Antibody variants against V-type proton ATPase subunit F

The surface this antibody covers combines a helix bearing glutamates, a short hydrophobic strand and nearby loops, one of them rich in lysine and arginine. It belongs to the probable V-type proton ATPase subunit F of Caenorhabditis elegans. Every structure and every effect on binding described here is computed, not measured.

Target sequence: MASAAKGKILAVIGDEDTVVGFLLGGVGELNKARKPNYLIVDKQTTVQEIEEAFNGFCARDDIAIILINQHIAEMIRYAVDNHTQSIPAVLEIPSKEAPYDPSKDSILNRARGLFNPEDFR

Starting antibody Fv: VH: QVQLQESGPGLVKPSQTLSLTCSFSGFLFTNSNIAVGWIRQPSGKGLEWLAYIQYKRDPDYNPSLKSRLTISKDTSKNQVSLKITSVTAADTAVYFCAREYFLGIQYWGQGTLVTVSS VL: DIQMTQSTSSLSASVGDRVTITCRASQRINNALAWYQQKPGKAVKLLIYYASNLYSGVPSRFSGSGSGTDYTLTISSLQQEDFATYFCQQSDSLPLTFGQGTKLEIK

Folding the sequences together gives this model.
């Protein structure tokens, strides 16, 4: 709901190019304890660390939307699929290296039980 | 596996500078998502956060102690150090090194006792 | 500074009991609340992050709940190894602050 998102911010989980792009666009913030609303995923970042950041962003009271590279969402697909609450919304986005594939999107897959799957492809 | 080990002087005389070092392993301090720092617990009292340092940002200090605290890092040695100037008996505590990642303090050292006494 | 208050300093219970420990913040903390377990001679352990998320490796009998200013830690079926001091910590605003702790004693 628009009123439920008032005073809320975005979170970004992505490769360096994705996150830096959103920071340059003014998305990046630190809360009052200097905790970022983003996670840069690189070669040193473990699947467990990605999942923990995702769970933390989902639990934060100030985040309305989580933007996540689809190839990173695939690494934690179980956690993304288990997130059924409407807020924060989870939006899977492409990266330069991995184009978006709508057949893997958890939101679209959950909606298929209501509509003909051919309409979402 | 992530490990944190505190080292300190054990005993410090009043008015001197207390120096502590945390040696850590099992993670890269160059990870921009991590903070390493110090928490202390005086005997019979609660926990007090002192300072955190991240790889690329200025340190954060507890404002009540900021004038006496300096936290620094040596990335090549995987070490974080804390200095407390002008110590008094009130600085007697167990000092913990801690690592935070988004969600809270995942890893704590065992703690090292520092006593301020003549 | 955000004051964290645990109204119960000590609590006694038996193995198998359901135990609830409470924590109140002096202002809203946006679910930026963690629960820790401290035992003598052992490293402090993280149990719960962001109010309700179970940390990896923590037994499923531990759970967290709450929002706004009021938070709880629940142990659904108390075990002998759960005798410890439990404290909450807010990370919404600097300085980071802790509750004074609740000592759980097992009869």
């Amino acid at each position: 709901m628009a009123s439920a998102a008032k005073g809320k911010i975005l979170a970004v989980i992505g490769d360096e190019d994705t996150v830096v792009g959103f920071l340059l666009g003014g998305v990046g913030e630190l809360n009052k304890a200097r905790k970022p609303n983003y996670l840069i995923v690189d070669k040193q970042t473990t699947v467990q660390e990605i999942e923990e950041a995702f769970n933390g962003f989902c639990a934060r009271d100030d985040i309305a939307i989580i933007l996540i590279n689809q190839h990173i969402a695939e690494m934690i697909r179980y956690a993304v699929d288990n997130h059924t609450q409407s807020i924060p919304a989870v939006l899977e986005i492409p990266s330069k290296e991995a184009p978006y594939d709508p057949s893997k999107d958890s939101i679209l897959n959950r909606a298929r039980g209501l509509f003909n799957p051919e309409d979402f492809r | 596996q992530v490990q944190l080990q505190e080292s300190g002087p054990g005993l410090v005389k009043p008015s001197q500078t207390l120096s502590l070092t945390c040696s850590f392993s099992g993670f890269l301090f160059t990870n921009s998502n991590i903070a390493v720092g110090w928490i202390r617990q005086p005997s019979g009292k609660g926990l007090e956060w002192l300072a955190y340092i991240q790889y690329k940002r200025d340190p954060d200090y507890n404002p009540s102690l900021k004038s006496r605290l300096t936290i620094s890092k040596d990335t090549s040695k995987n070490q974080v150090s804390l200095k407390i100037t002008s110590v008094t008996a009130a600085d007697t505590a167990v000092y913990f090194c801690a690592r935070e990642y988004f969600l809270g303090i995942q890893y704590w050292g065992q703690g090292t006792l520092v006593t301020v006494s003549s | 500074d955000i004051q964290m208050t645990q109204s119960t300093s000590s609590l006694s219970a038996s193995v198998g009991d359901r135990v609830t420990i409470t924590c109140r913040a002096s202002q809203r903390i946006n679910n930026a609340l963690a629960w820790y377990q401290q035992k003598p001679g052992k490293a402090v352990k993280l149990l719960i992050y962001y109010a309700s998320n179970l940390y990896s490796g923590v037994p499923s009998r531990f759970s967290g709940s709450g929002s706004g200013t009021d938070y709880t830690l629940t142990i659904s079926s108390l075990q002998q190894e759960d005798f410890a001091t439990y404290f909450c910590q807010q990370s919404d605003s600097l300085p980071l602050t802790f509750g004074q702790g609740t000592k759980l004693e097992i009869k």

Antibody residues are marked HC for the heavy chain or LC for the light chain, and unmarked residues belong to the target. Numbering runs sequentially along each chain, not by an antibody scheme. Each variant is built from and compared with the reference, the best design so far.

What happens with Y to Q at LC position 50, where the CDR-L2 tyrosine rests against G56, A59 and R60? The variant ranks slightly worse, and tyrosine stays. Glutamine still reaches G56 and R60 but loses A59, and the HC salt bridges to R34 and K35 disappear. A broad ring probably covers the end of the helix better than a narrow, flexible amide.

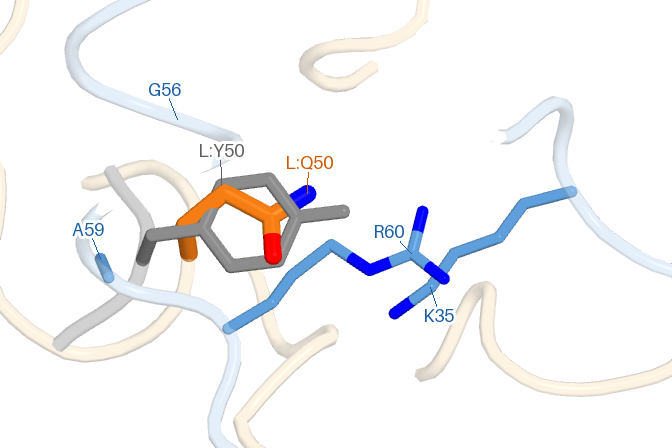
Y to Q at LC position 50, with the old side chain gray, the new one orange, and target residues K35, G56, A59 and R60 blue. Only one of the repeated predictions is pictured each time, with dashes for its possible hydrogen bonds; the text counts only contacts that most of the models share.

How does S to E at LC position 93 fare, given that this CDR-L3 serine only grazes K32 and A33? It comes out slightly ahead in the prediction and becomes the reference. Glutamate lies against K32 and forms a salt bridge with it, while LC D92 loses its own bridge to that lysine. Trading one charge pair for another may be why the gain is small.

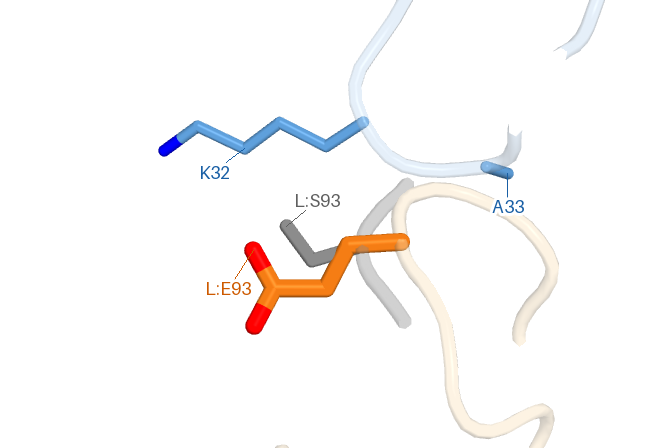
S to E at LC position 93, beside K32 and A33.

What follows from pairing N to V at HC position 31 with Y to F at HC position 101? The CDR-H1 asparagine hardly reaches E49, while the CDR-H3 tyrosine leans on E49 and hydrogen-bonds to its backbone. The pair ranks better, and both mutations are carried forward. Valine meets T45 and E49, phenylalanine contacts L39, E49 and E52, and HC S32 gains a hydrogen bond to the I40 backbone. Nonpolar groups may suit L39 and the carbon stems of the glutamates, but neither mutation can be credited alone.

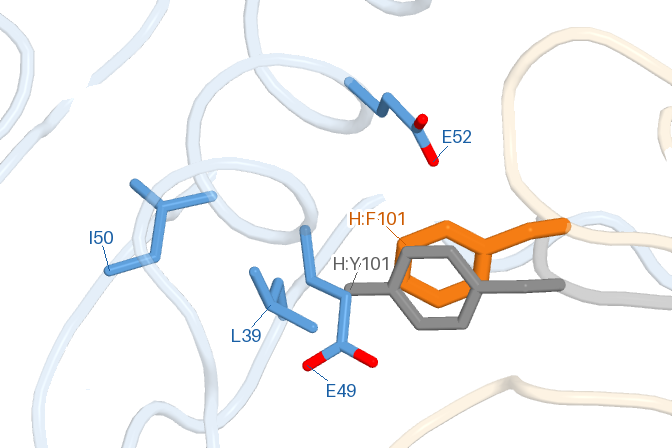
Y to F at HC position 101, among L39, E49, I50 and E52.

In CDR-H3, HC F102 sits against L39, A53 and F57. What does F to D at HC position 102 do? The ranking is about the same, and the reference stands. Of those partners aspartate keeps only A53, and a charge would ordinarily be costly on such a hydrophobic patch. New hydrogen bonds, from HC N33 to the Y38 backbone and from the HC F101 backbone to K35, may compensate, but the contacts do not fully explain the tolerance.

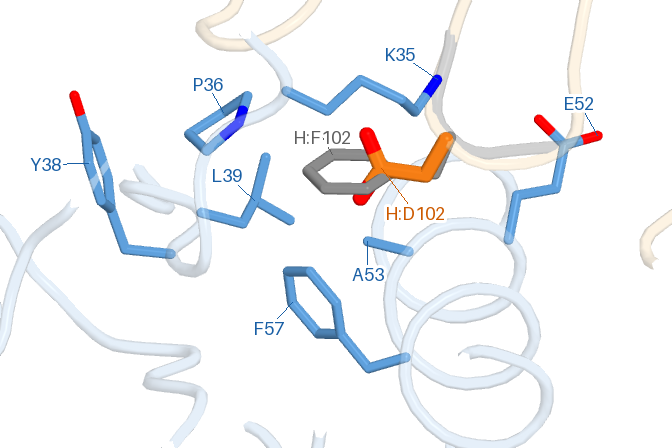
F to D at HC position 102, with P36, L39, A53 and F57.

What about L to S at HC position 28, a CDR-H1 leucine that lies against Q44? This variant ranks slightly better and takes over as the reference. Serine only brushes Q44, and the hydrogen bond from HC T30 to Q44 is lost. A small polar residue may be more comfortable beside this polar loop, though no new contact accounts for the gain.

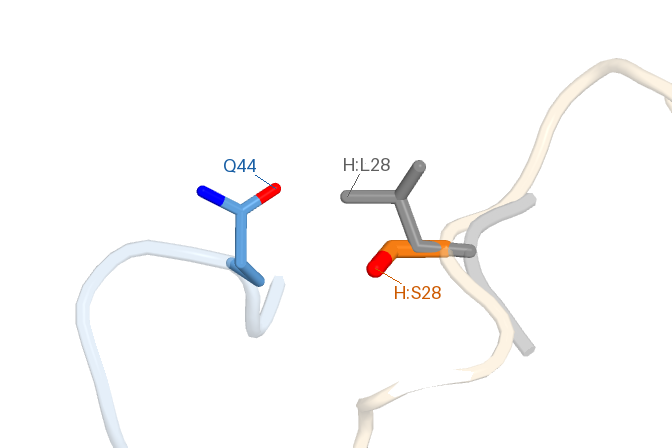
L to S at HC position 28, next to Q44.

Between them, HC F101 and HC F102 cover P36, L39, E49, E52, A53 and F57. How does the design respond to F to N at HC position 101 with F to V at HC position 102? It falls far behind in the prediction, so both rings stay. Asparagine hydrogen-bonds to E52 and valine touches A53, G56 and F57, but neither reaches L39 or P36. Removing both rings probably gives up too much nonpolar contact.

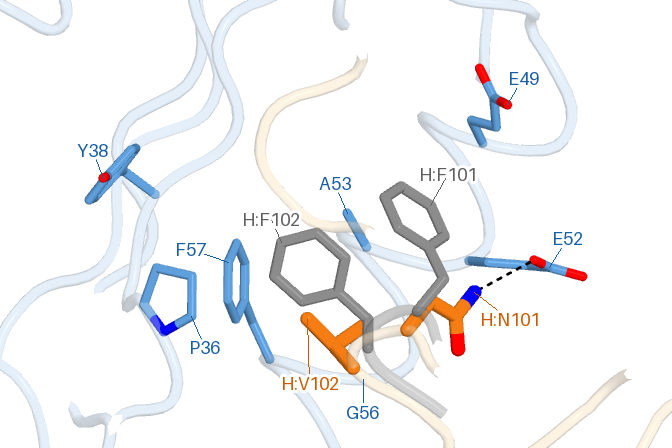
F to N at HC position 101 and F to V at HC position 102, with P36, E49, E52, A53 and F57.

What is the effect of F to Y at HC position 102 together with L to Y at HC position 103? The phenylalanine touches P36, L39, A53 and F57, and the leucine lies along E52 and N55. The result ranks far worse and is set aside. HC Y102 bonds to the Y38 backbone but leaves P36, while HC Y103 contacts E52 and G56. E52 loses its salt bridge with HC R99 and its hydrogen bond with HC Q106, suggesting that the added bulk disturbs the loop's fit against the helix.

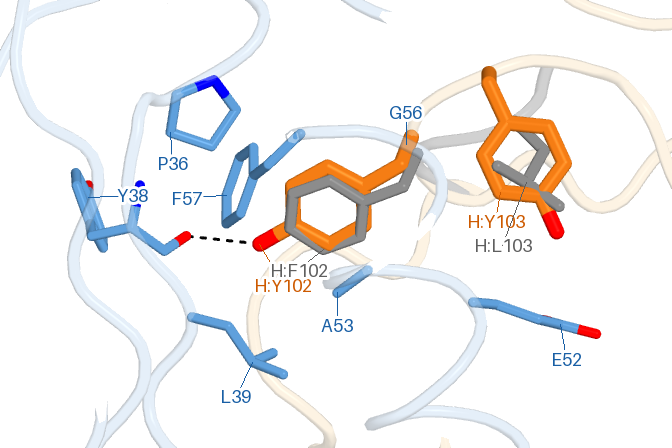
F to Y at HC position 102 and L to Y at HC position 103, with Y38, L39, E52, A53, G56 and F57.

In CDR-L1, LC N30 now makes only glancing contact with D61. Where does N to S at LC position 30 place? It ranks about level and is not kept. Serine is just as marginal against D61, so exchanging these small polar residues probably matters little.

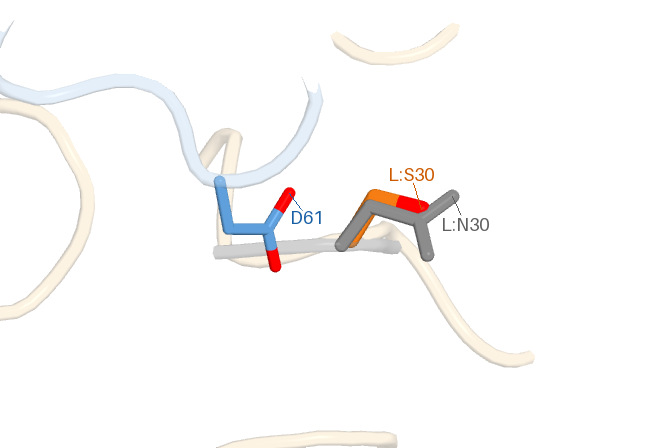
N to S at LC position 30, near D61.

What comes of V to Q at HC position 31, where valine touches Q44, T45 and E49? The prediction hardly moves, and valine remains. Glutamine only skims L39, I40, T45 and E49. Contacts gained elsewhere, including a salt bridge from LC D92 to K32, may offset the looser fit.

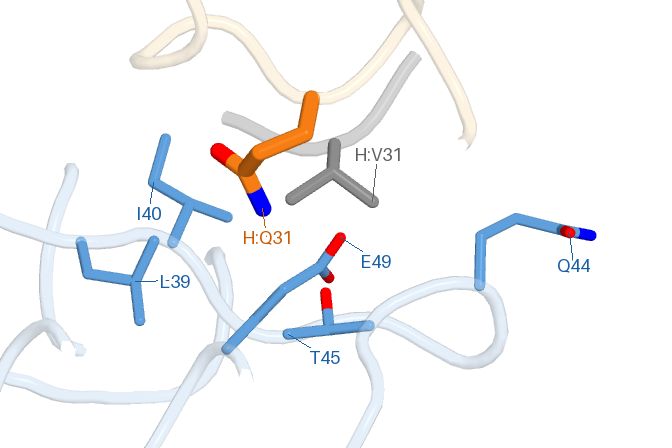
V to Q at HC position 31, with L39, I40, T45 and E49.

In the current reference model, LC E93 merely brushes A33. How does E to W at LC position 93 compare? The two designs rank about equally, and glutamate stays. Tryptophan lies against K32, so contact with the lysine's carbon chain may serve about as well as a nearby negative charge.

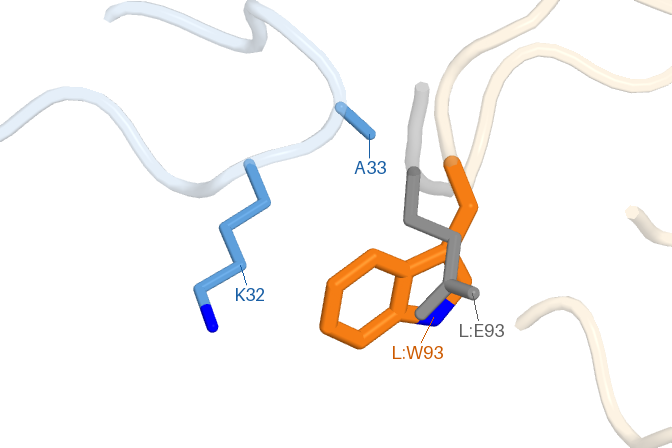
E to W at LC position 93, beside K32 and A33.

What does N to G at HC position 33 bring, where the CDR-H1 asparagine rests on P36? The variant comes out slightly ahead in the prediction and is the new reference. Glycine has no lasting contact with the target, but HC R57 settles against L30, and both LC D92 and LC E93 form salt bridges with K32. The benefit is probably indirect, perhaps from extra room or backbone freedom.

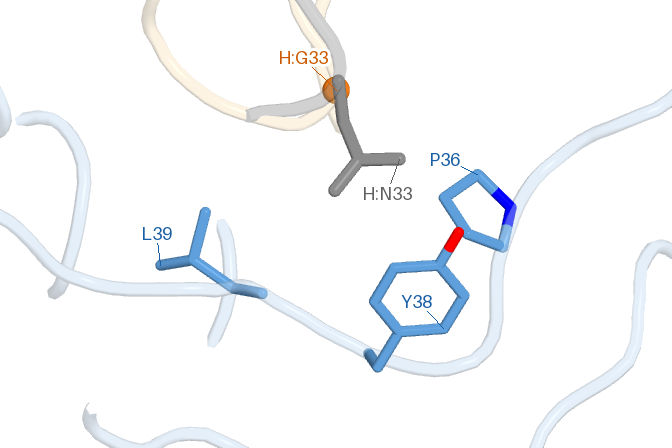
N to G at HC position 33, with P36, Y38 and L39.

In CDR-H2, HC R57 touches L30 and bonds to the R34 backbone while sitting near that residue's positive charge. What results from R to D at HC position 57? The ranking is essentially unchanged, and arginine is retained. Aspartate removes the like-charge pairing but scarcely reaches L30 or R34. Relieved repulsion and lost contact plausibly cancel.

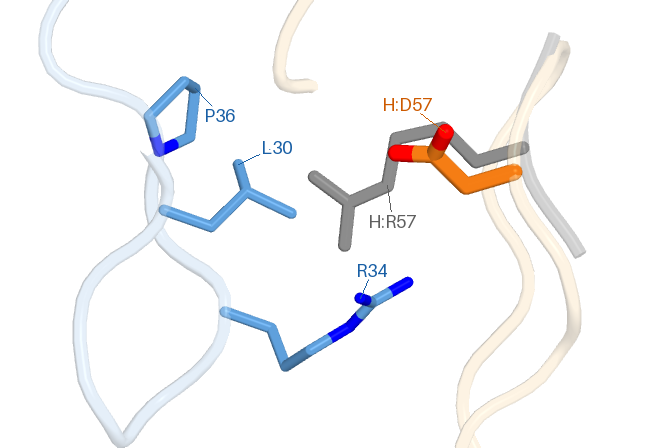
R to D at HC position 57, with L30, R34 and P36.

How does F to Y at HC position 101 fare, restoring the starting residue where phenylalanine contacts L39, E49 and E52? It comes out about even, leaving the reference in place. Tyrosine keeps E49 and E52, gives up L39 and regains its hydrogen bond to the E49 backbone. Either ring appears to serve, which cautions against crediting the earlier paired gain to removal of the hydroxyl.

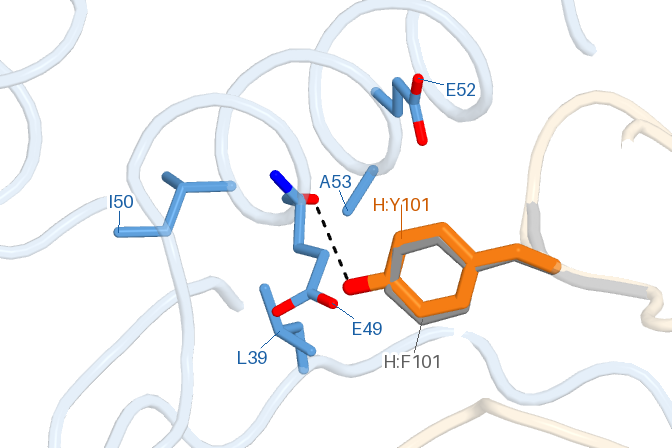
F to Y at HC position 101, among L39, E49, I50, E52 and A53.

What happens when F to I at HC position 102 accompanies N to F at LC position 53? The HC ring covers P36, L39, A53 and F57, while the CDR-L2 asparagine just grazes A59. This variant ranks worse and is dropped. Isoleucine contacts A53, G56 and F57 but misses P36 and L39, and LC F53 rests on A59. The HC salt bridges to E52 and K35 also vanish. These losses may explain the decline, though either mutation could be responsible.

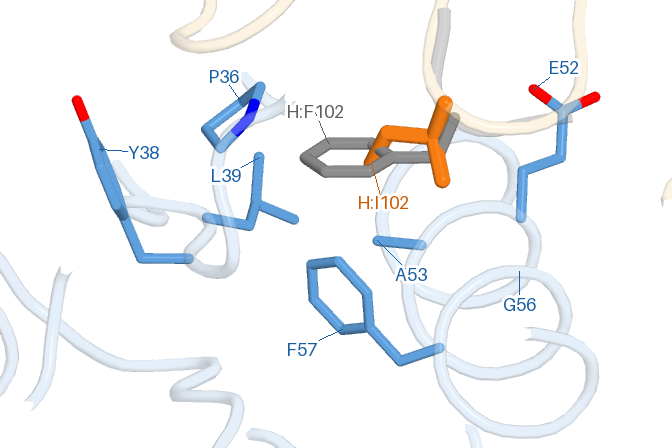
F to I at HC position 102, with P36, L39, A53, G56 and F57.

What about F to S at HC position 101 with F to Y at HC position 102? The first ring meets L39, E49 and E52, and the second P36, L39, A53 and F57. The pair comes out behind in the prediction and is not carried forward. Tyrosine preserves the contacts of the ring it replaces and adds a bond to the Y38 backbone, whereas serine finds no stable partner. The missing ring at HC position 101 is a plausible cause, although HC Y102 is never tested alone and may share the cost.

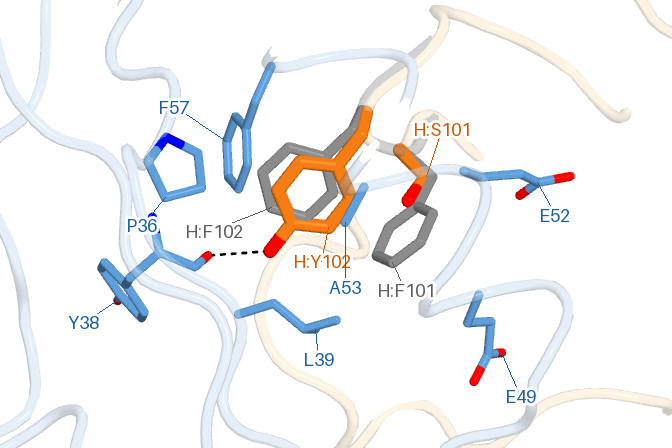
F to S at HC position 101 and F to Y at HC position 102, with Y38, L39, E49, E52, A53 and F57.

With LC E93 now lying against K32 in a salt bridge, what does E to S at LC position 93 do? It ranks about the same, so the reference holds. Serine touches K32 without pairing charges. LC D92 already bridges to that lysine, which may make glutamate dispensable here despite its slight earlier advantage.

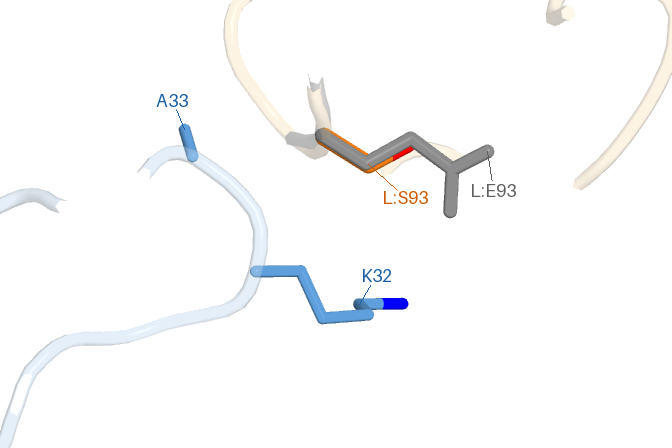
E to S at LC position 93, beside K32 and A33.

The best design overall therefore carries L to S at HC position 28, N to V at HC position 31, N to G at HC position 33, Y to F at HC position 101 and S to E at LC position 93. It ranks far better than the start, and its interface is predicted with confidence.

Final antibody Fv: VH: QVQLQESGPGLVKPSQTLSLTCSFSGFSFTVSGIAVGWIRQPSGKGLEWLAYIQYKRDPDYNPSLKSRLTISKDTSKNQVSLKITSVTAADTAVYFCAREFFLGIQYWGQGTLVTVSS VL: DIQMTQSTSSLSASVGDRVTITCRASQRINNALAWYQQKPGKAVKLLIYYASNLYSGVPSRFSGSGSGTDYTLTISSLQQEDFATYFCQQSDELPLTFGQGTKLEIK

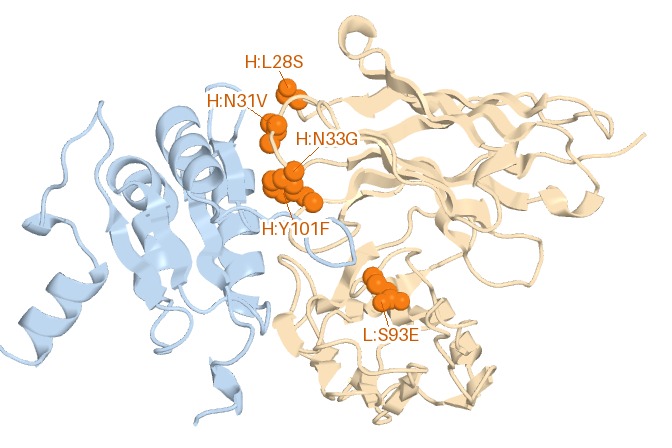
The whole final complex, with the target pale blue, the antibody pale orange and the side chains that differ from the start as orange spheres.

Against this target, the predictions favor a hydrophobic CDR-H3 laid across the strand and helix. That means an aromatic ring, F or Y, at HC position 101 against E49 and E52, with HC F102 over P36, L39, A53 and F57, and HC L103 along E52 and N55. In CDR-H1 they lean slightly toward small residues at HC positions 28 and 33, and accept valine or glutamine at HC position 31. Tyrosine is mildly preferred to glutamine at LC position 50, beside A59 and R60.

Charge pairs surround this core in the model: HC R99 with E52, HC E100 with K35, HC D60 with R34, and LC D92 and LC E93 with K32. LC position 93 nonetheless tolerates serine or tryptophan, and reversing the charge at HC position 57 brings no gain. The changes to avoid are paired substitutions that shrink or enlarge the hydrophobic stretch at HC positions 101 to 103. Although aspartate alone is tolerated at HC position 102, every double mutation involving that position ranks worse or far worse.